# Mutating a minibinder against heme A synthase

The target was heme A synthase from an unclassified Candidatus Tokpelaia.

Target sequence, possibly a single domain: MSFSNKSVMVFALSYPVDVSSFPRKGFDLLLKTDAKERCKLADNHGLPSVDEFLADFRLRRWKKRGIRLQGCITASVIQKCVITAEFIENHITQTVDMIYIPQGSQLAKFFKNEGLQEILLDTKRSDRLEIFEGKEIDVGNIAEEFFELSIDPYPRKRGAFFKRR

Starting binder: SREDLIEDLYIALYVAEALGFNDEMLEEIRLRIERLESGDPSERQLEAVESFLEQFRRAVAFRIARFRRRQ

This is the structural model for those sequences.
Amino acid sequence: MSFSNKSVMVFALSYPVDVSSFPRKGFDLLLKTDAKERCKLADNHGLPSVDEFLADFRLRRWKKRGIRLQGCITASVIQKCVITAEFIENHITQTVDMIYIPQGSQLAKFFKNEGLQEILLDTKRSDRLEIFEGKEIDVGNIAEEFFELSIDPYPRKRGAFFKRR
Amino acid sequence: SREDLIEDLYIALYVAEALGFNDEMLEEIRLRIERLESGDPSERQLEAVESFLEQFRRAVAFRIARFRRRQ
């Protein structure tokens, strides 16, 4: 009994933001999690546990119709050492700087249709531009996607550095 | 519309910077944005921007084609 994660992934985190009613000055958002959400995060991302998860975001209007999402995700997770199989605690800090533009103009349609956002992942920019469809962006889903990208794929018990002071 | 063209020029600037277009292209995009934002552009001025954006899309298409051949 298994589910496909590519076509029917159910996110643990959801916070829809309606673009049409987006405040002129934007807003700040602190996404906290309860134990049920952290359990589903652990399941979704193949982790023994997620002990803490917090996303601290700032949402502002970008140029004419876009929304810029900036902030930081912090998490405490348990992973299994790839060498010793012992559980280790890892602390994650992941920055987010995204520009979301609704599909509607000719260049925006071109950008989306050609898959430019994937091609631009190879650049040195700190921000990323994405074209979206519909009336909402879900910043909870976005936070979960960035969380997945930040998980160490090869956790090792060693690496603690003893430091006086 | 004017607003649509300004948005497209900002997207074009983002793409041009990310893909490493030369400084002359970047400056041209910036100047076109400045003109559309600072005045009440004529229909000819709007058509010139549309033509520029079409040429820009073709330049980007060449860059995309080279990128995909490397994969």

All structures and binding outcomes here were computed, not measured.

## 1. E7D+Y14V

On the binder's first helix, E7 formed a salt bridge with target R65, while Y14 lay against target I99, R125, R128 and L129 and hydrogen-bonded to the backbone of D127 and L129. The variant was predicted to bind far worse than the starting baseline. No reliable pose emerged; either shortened side chain may have lost the reach its contacts required.

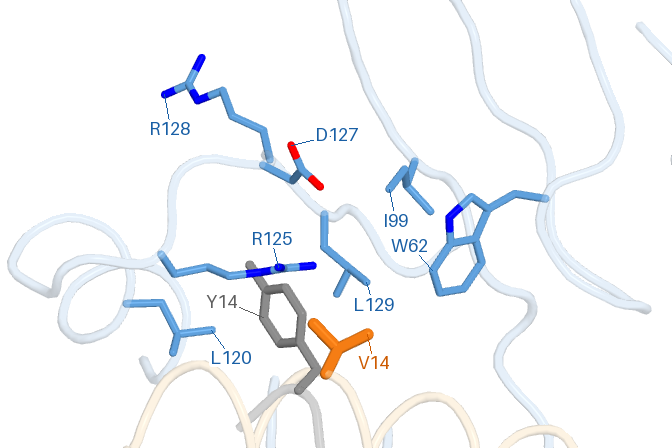
Y14V near target R125, R128 and L129, with the old side chain gray, the new one orange and target residues blue. Here and below, any dashes link polar atoms that lie close in one sampled model; the description keeps to bonds found in a majority of the models.

## 2. A18Y+V60I

Binder A18 touched target L120, and V60, on the third helix, met target F110 and L116. Predicted binding was far worse, and the binder could not be placed with confidence. The tyrosine may have crowded the interface, although isoleucine added bulk too.

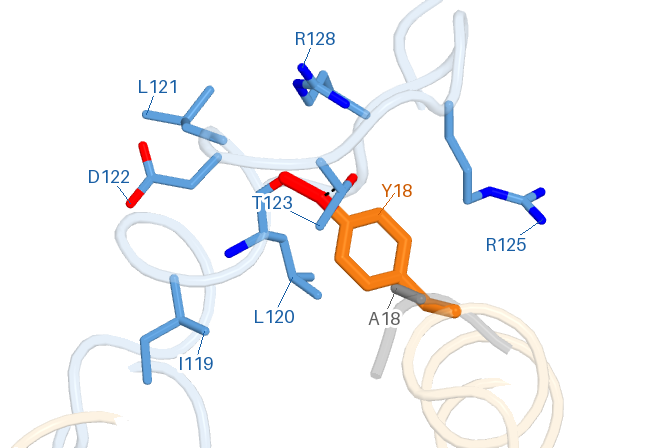
A18Y beside target L120, T123 and R125.

## 3. Y10E+F67R

Binder Y10 rested on target W62 and K63, and binder F67 on target I119. This pair was predicted to bind worse. R67 still reached I119, but E10 kept only K63, and binder I6 and E7 stopped packing against target K64. Glutamate was probably a poor substitute for a ring beside tryptophan.

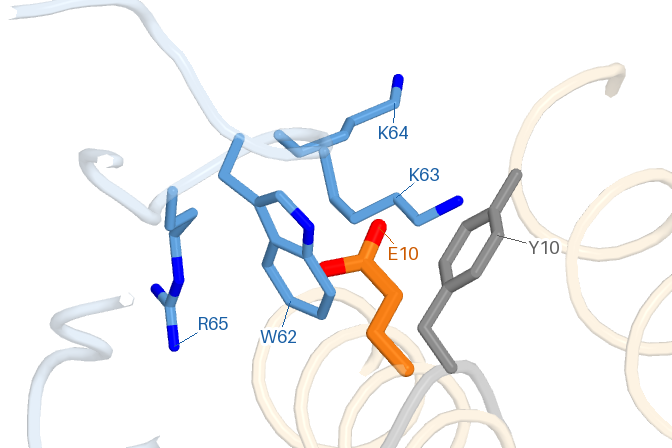
Y10E beside target W62 and K63.

## 4. D4N+E17K

Binder D4 and E17 formed salt bridges with target R65 and R125, respectively. Replacing both was predicted to make binding far worse, and left no trustworthy pose. Neutralizing one acid and reversing the other's charge plausibly spoiled the match to these arginines.

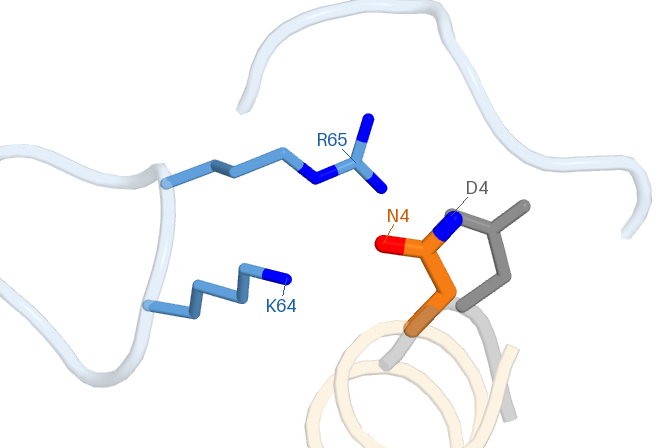
D4N near target K64 and R65.

## 5. Y14E+L53I

Binder Y14 sat among target I99, R125, R128 and L129, whereas binder L53 only grazed target L107. The variant was predicted to bind far worse. Its placement was uncertain, but exchanging a well-packed ring for a charge seemed a likelier cause than the conservative change at 53.

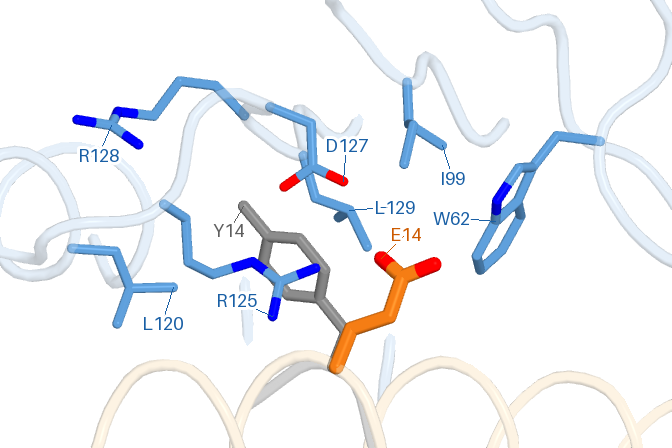
Y14E laid onto the earlier design's pose, near target I99, R125 and L129.

## 6. E7Q+Y14W

Binder E7 lay along target K64 and R65, pairing with the arginine, and binder Y14 bonded to the target backbone at D127 and L129. This variant was predicted to bind better and became the baseline.

Q7 traded the salt bridge for a hydrogen bond to the K64 backbone. W14 gave up target I99 and the bond to L129, but packed against target L120, R125, D127, R128 and L129 and hydrogen-bonded to D127. The broader indole probably filled this site more fully, though the gain could not be divided between the mutations.

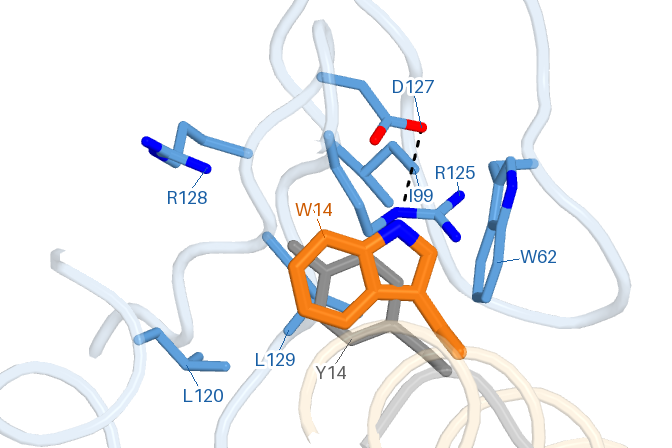
Y14W among target L120, R125, D127, R128 and L129.

## 7. W14L+A61F

Binder W14 spanned the site between target L120 and L129, and binder A61 touched target F110. The prediction was for far worse binding, with no dependable pose. Leucine is hydrophobic but lacks a flat ring and a hydrogen-bond donor, suggesting that greasiness alone was insufficient at 14. The bulk of F61 may also have interfered.

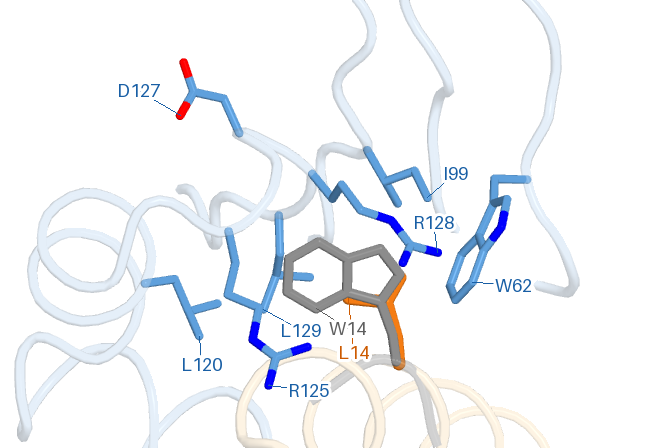
W14L near target L120, D127 and L129.

## 8. D4S+I11E

Binder D4 paired with target R65, and binder I11 nestled against target L107 and F111. Together the mutations were predicted to make binding far worse. S4 scarcely reached R65. E11 contacted target W62, I101 and L107 and hydrogen-bonded to S105, while binder D8 lost its own bond to that serine. Placing a carboxylate among nonpolar groups probably compounded the loss of the salt bridge.

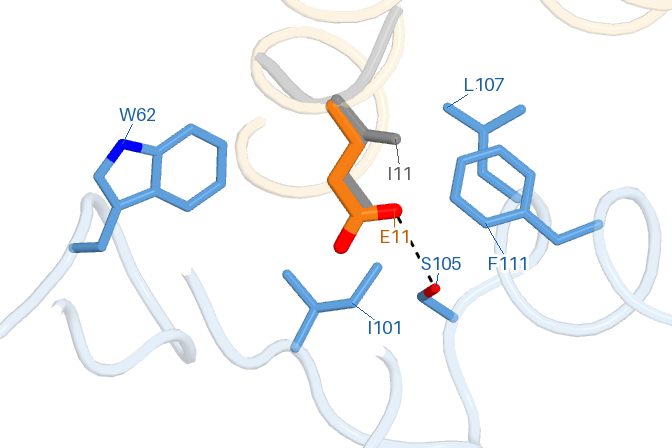
I11E among target W62, I101, S105 and L107.

## 9. A12Q+F56W

Binder A12 just brushed target L107, while binder F56 leaned on target F111. The variant was predicted to bind far worse. Q12 now met F111, but binder V15 lost it, and W56 made no lasting target contact. A polar amide may have displaced better nonpolar packing around that ring.

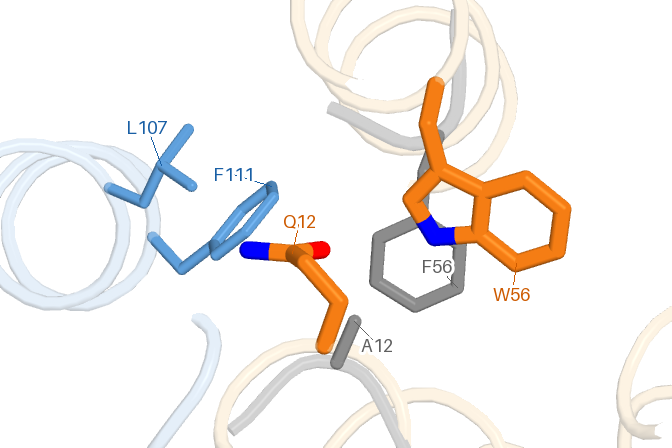
A12Q+F56W near target L107 and F111.

## 10. E3D+I64Q

Binder E3 formed a salt bridge with target K64, and binder I64 touched target E114 and I119. Predicted binding was essentially unchanged, so the baseline stayed. D3 preserved the bridge, and Q64 hydrogen-bonded to the target backbone at E114 and G115, perhaps offsetting the packing it gave up.

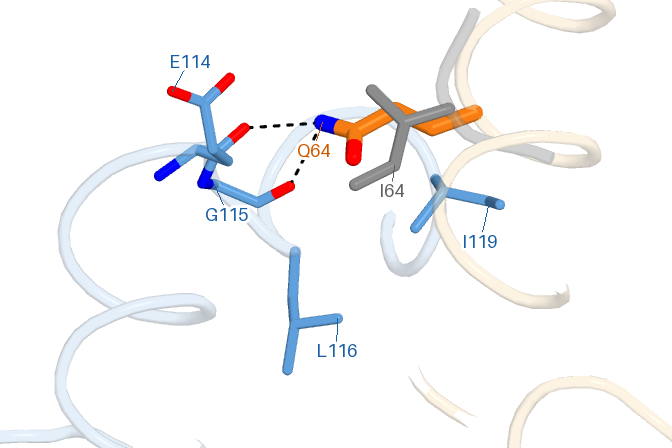
I64Q beside target E114, G115 and I119.

## 11. E3D+R57E

Binder E3 paired with target K64, and binder R57 lay across target L107 and F110. The combination was predicted to bind better and was carried forward.

Both new residues kept the same partners, so their own contacts did not explain the gain. Elsewhere, binder D8 gained a bond to the target L107 backbone, while packing on target F111 thinned. E3D had appeared in a neutral pair, which hinted at R57E without isolating it; extra negative charge may have suited a site rich in lysine and arginine.

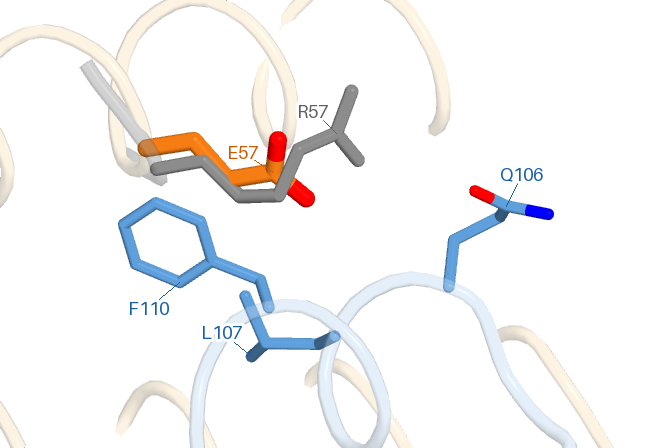
R57E near target Q106, L107 and F110.

## 12. Q7E+E17N

Binder Q7 hydrogen-bonded to the backbone of target K64 and R65, and binder E17 paired with target R125. This variant was predicted to bind worse. E7 kept the R65 backbone bond and touched target I101 but lost K64, and N17 hardly reached R125. Either the missing hydrogen bond or the broken salt bridge could have been responsible.

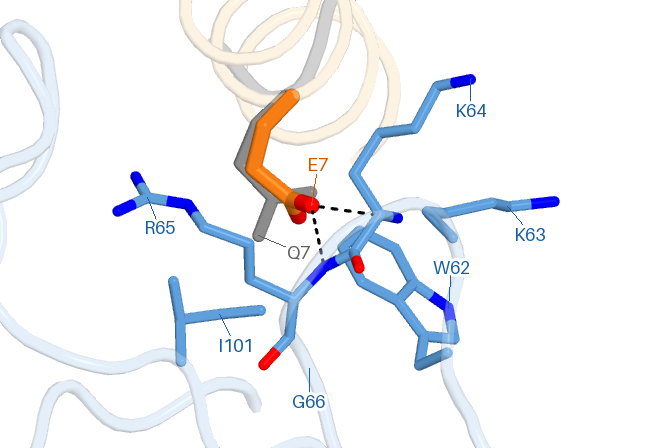
Q7E beside target K64, R65 and I101.

## 13. D4P+A18E

Binder D4 bridged to target R65, and binder A18 sat against target L120 and T123. Binding was predicted to be worse. P4 barely met R65, and binder D3 lost its bridge to target K64, possibly because proline disturbed the start of the helix. E18 reached target L120 and R125 but may have crowded binder W14, which stopped packing against target D127.

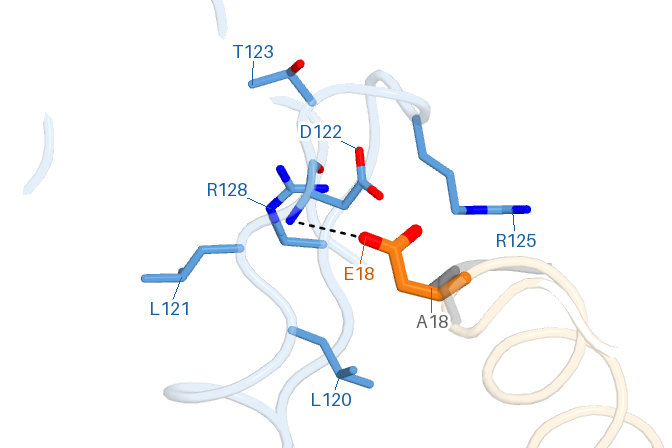
A18E near target L120, T123 and R125.

## 14. Q7H+D8N

Binder Q7 bonded to the target backbone at K64 and R65, and binder D8 to target S105 and the L107 backbone. The variant was predicted to bind about as well as the baseline and was not kept. H7 packed against target K64, R65 and I101 without hydrogen bonds, while N8 retained its bonds and added one to the target Q106 backbone. Gains and losses may have cancelled.

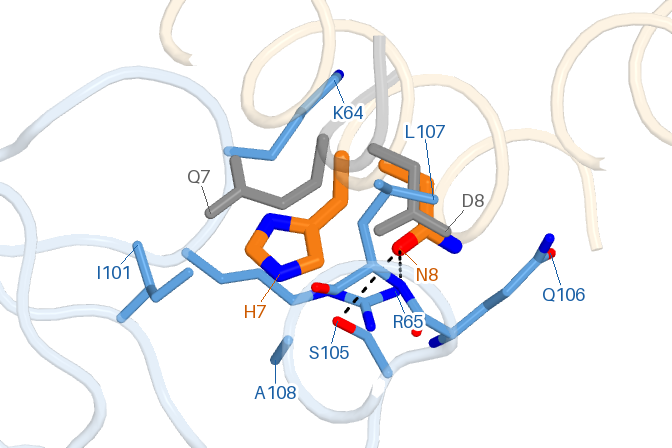
Q7H+D8N near target K64, R65, S105 and Q106.

## 15. A48G+E50Q

Neither A48 nor E50, on the binder's third helix, made persistent contact with the target. Predicted binding stayed about the same, and the baseline stood. The replacements made no lasting contact either, which probably explained the indifference.

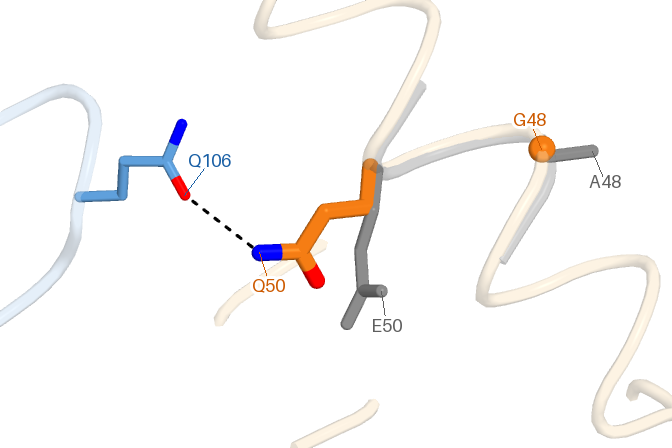
A48G+E50Q with target Q106.

## 16. E57A+F67V

Binder E57 lay on target L107 and F110, and binder F67 on target I119. Trimming both was predicted to make binding worse. V67 still touched I119, but A57 lost L107, and binder V60 lost F110. The smaller side chains may have left the third helix less well seated, and a negative charge was gone too.

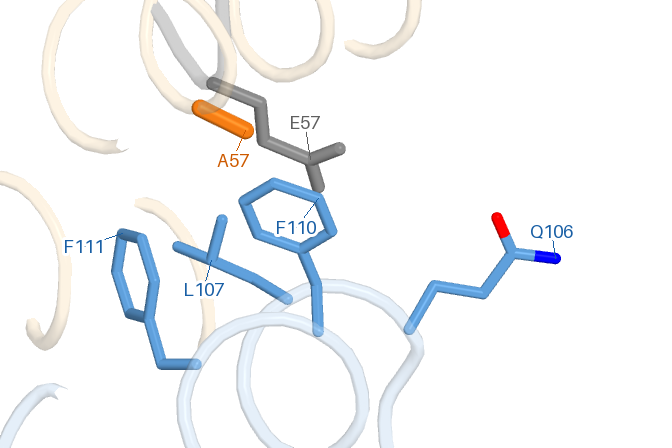
E57A beside target L107 and F110.

## 17. V15I+A18S

Binder V15 contacted target F111 and L116, and binder A18 met target L120 and T123. The pair was predicted to bind better and became the baseline. I15 kept both partners, while S18 kept only L120. No new contact accounted for the gain, though isoleucine's extra carbon may have tightened the nonpolar fit while serine remained small enough for its site.

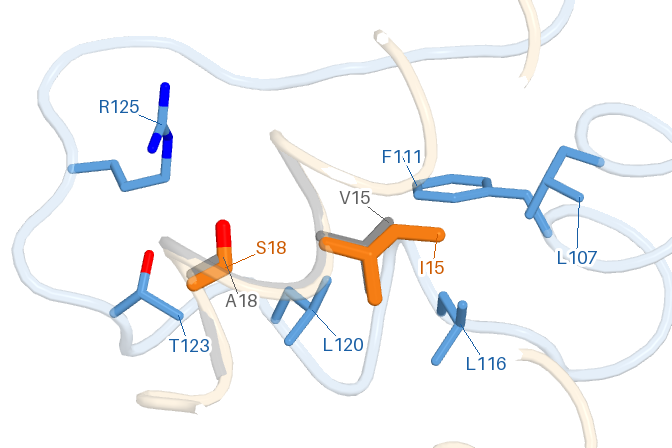
V15I+A18S near target F111, L116, L120 and T123.

## 18. D3S+I64L

Binder D3 formed a salt bridge with target K64, and binder I64 rested against target L116 and I119. Little changed in predicted binding, and neither mutation was retained. S3 only skimmed the lysine, while L64 kept both nonpolar partners. The bridge near the binder's N-terminus therefore seemed dispensable.

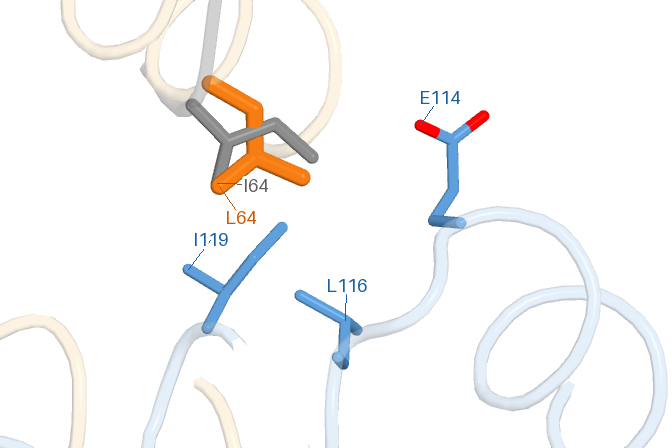
I64L beside target L116 and I119.

## 19. F21M+A61L

Binder F21 lay in a loop without stable target contact, and binder A61 only grazed target F110. This variant was predicted to bind better and was kept. M21 likewise found no steady partner, but L61 packed against target F110 and E114. Leucine plausibly filled a gap left by alanine, although an indirect effect of M21 could not be excluded.

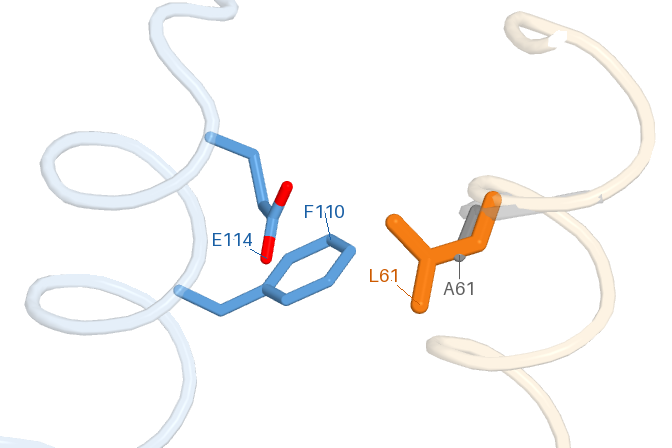
A61L beside target F110 and E114.

## The final design and what the predictions favored

The best design was variant 19, which carried E3D+E7Q+Y14W+V15I+A18S+F21M+R57E+A61L and was predicted to bind far better than the start, with a confidently modelled interface.

Final binder: SRDDLIQDLYIALWIAESLGMNDEMLEEIRLRIERLESGDPSERQLEAVESFLEQFERAVLFRIARFRRRQ

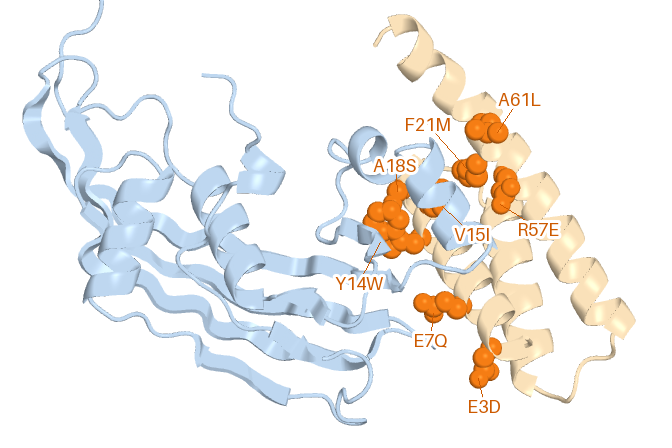
The final complex, with the target pale blue, the binder pale orange and side chains that differ from the start as orange spheres.

Because mutations came in pairs, the preferences of single positions remained inferences. On the binder's first helix, the predictions favored a large aromatic able to hydrogen-bond at 14, where tryptophan lay against target F111, L120, R125 and D127 through L129. They favored nonpolar side chains at binder 11 and 15, facing target L107, F111 and L116, a ring at 10 against target W62, and a small residue at 18.

Around this core, the favored binders kept acids at 4 and 17 for target R65 and R125. Glutamine at 7 and aspartate at 8 supplied hydrogen bonds to the target backbone, though a histidine and asparagine pair served about as well. On the third helix, the predictions favored glutamate at 57, which finally hydrogen-bonded to target Q106, and aliphatic residues at 60 and 61 against target F110. Binder positions 3, 48, 50 and 64 appeared tolerant.

The binder changes to avoid were those that accompanied worse predicted binding: above all a nonaromatic residue at 14, but also loss of the acid at 4 or 17, glutamate at 10 or 11, a large side chain at 18, or added bulk at 12 and 56 together.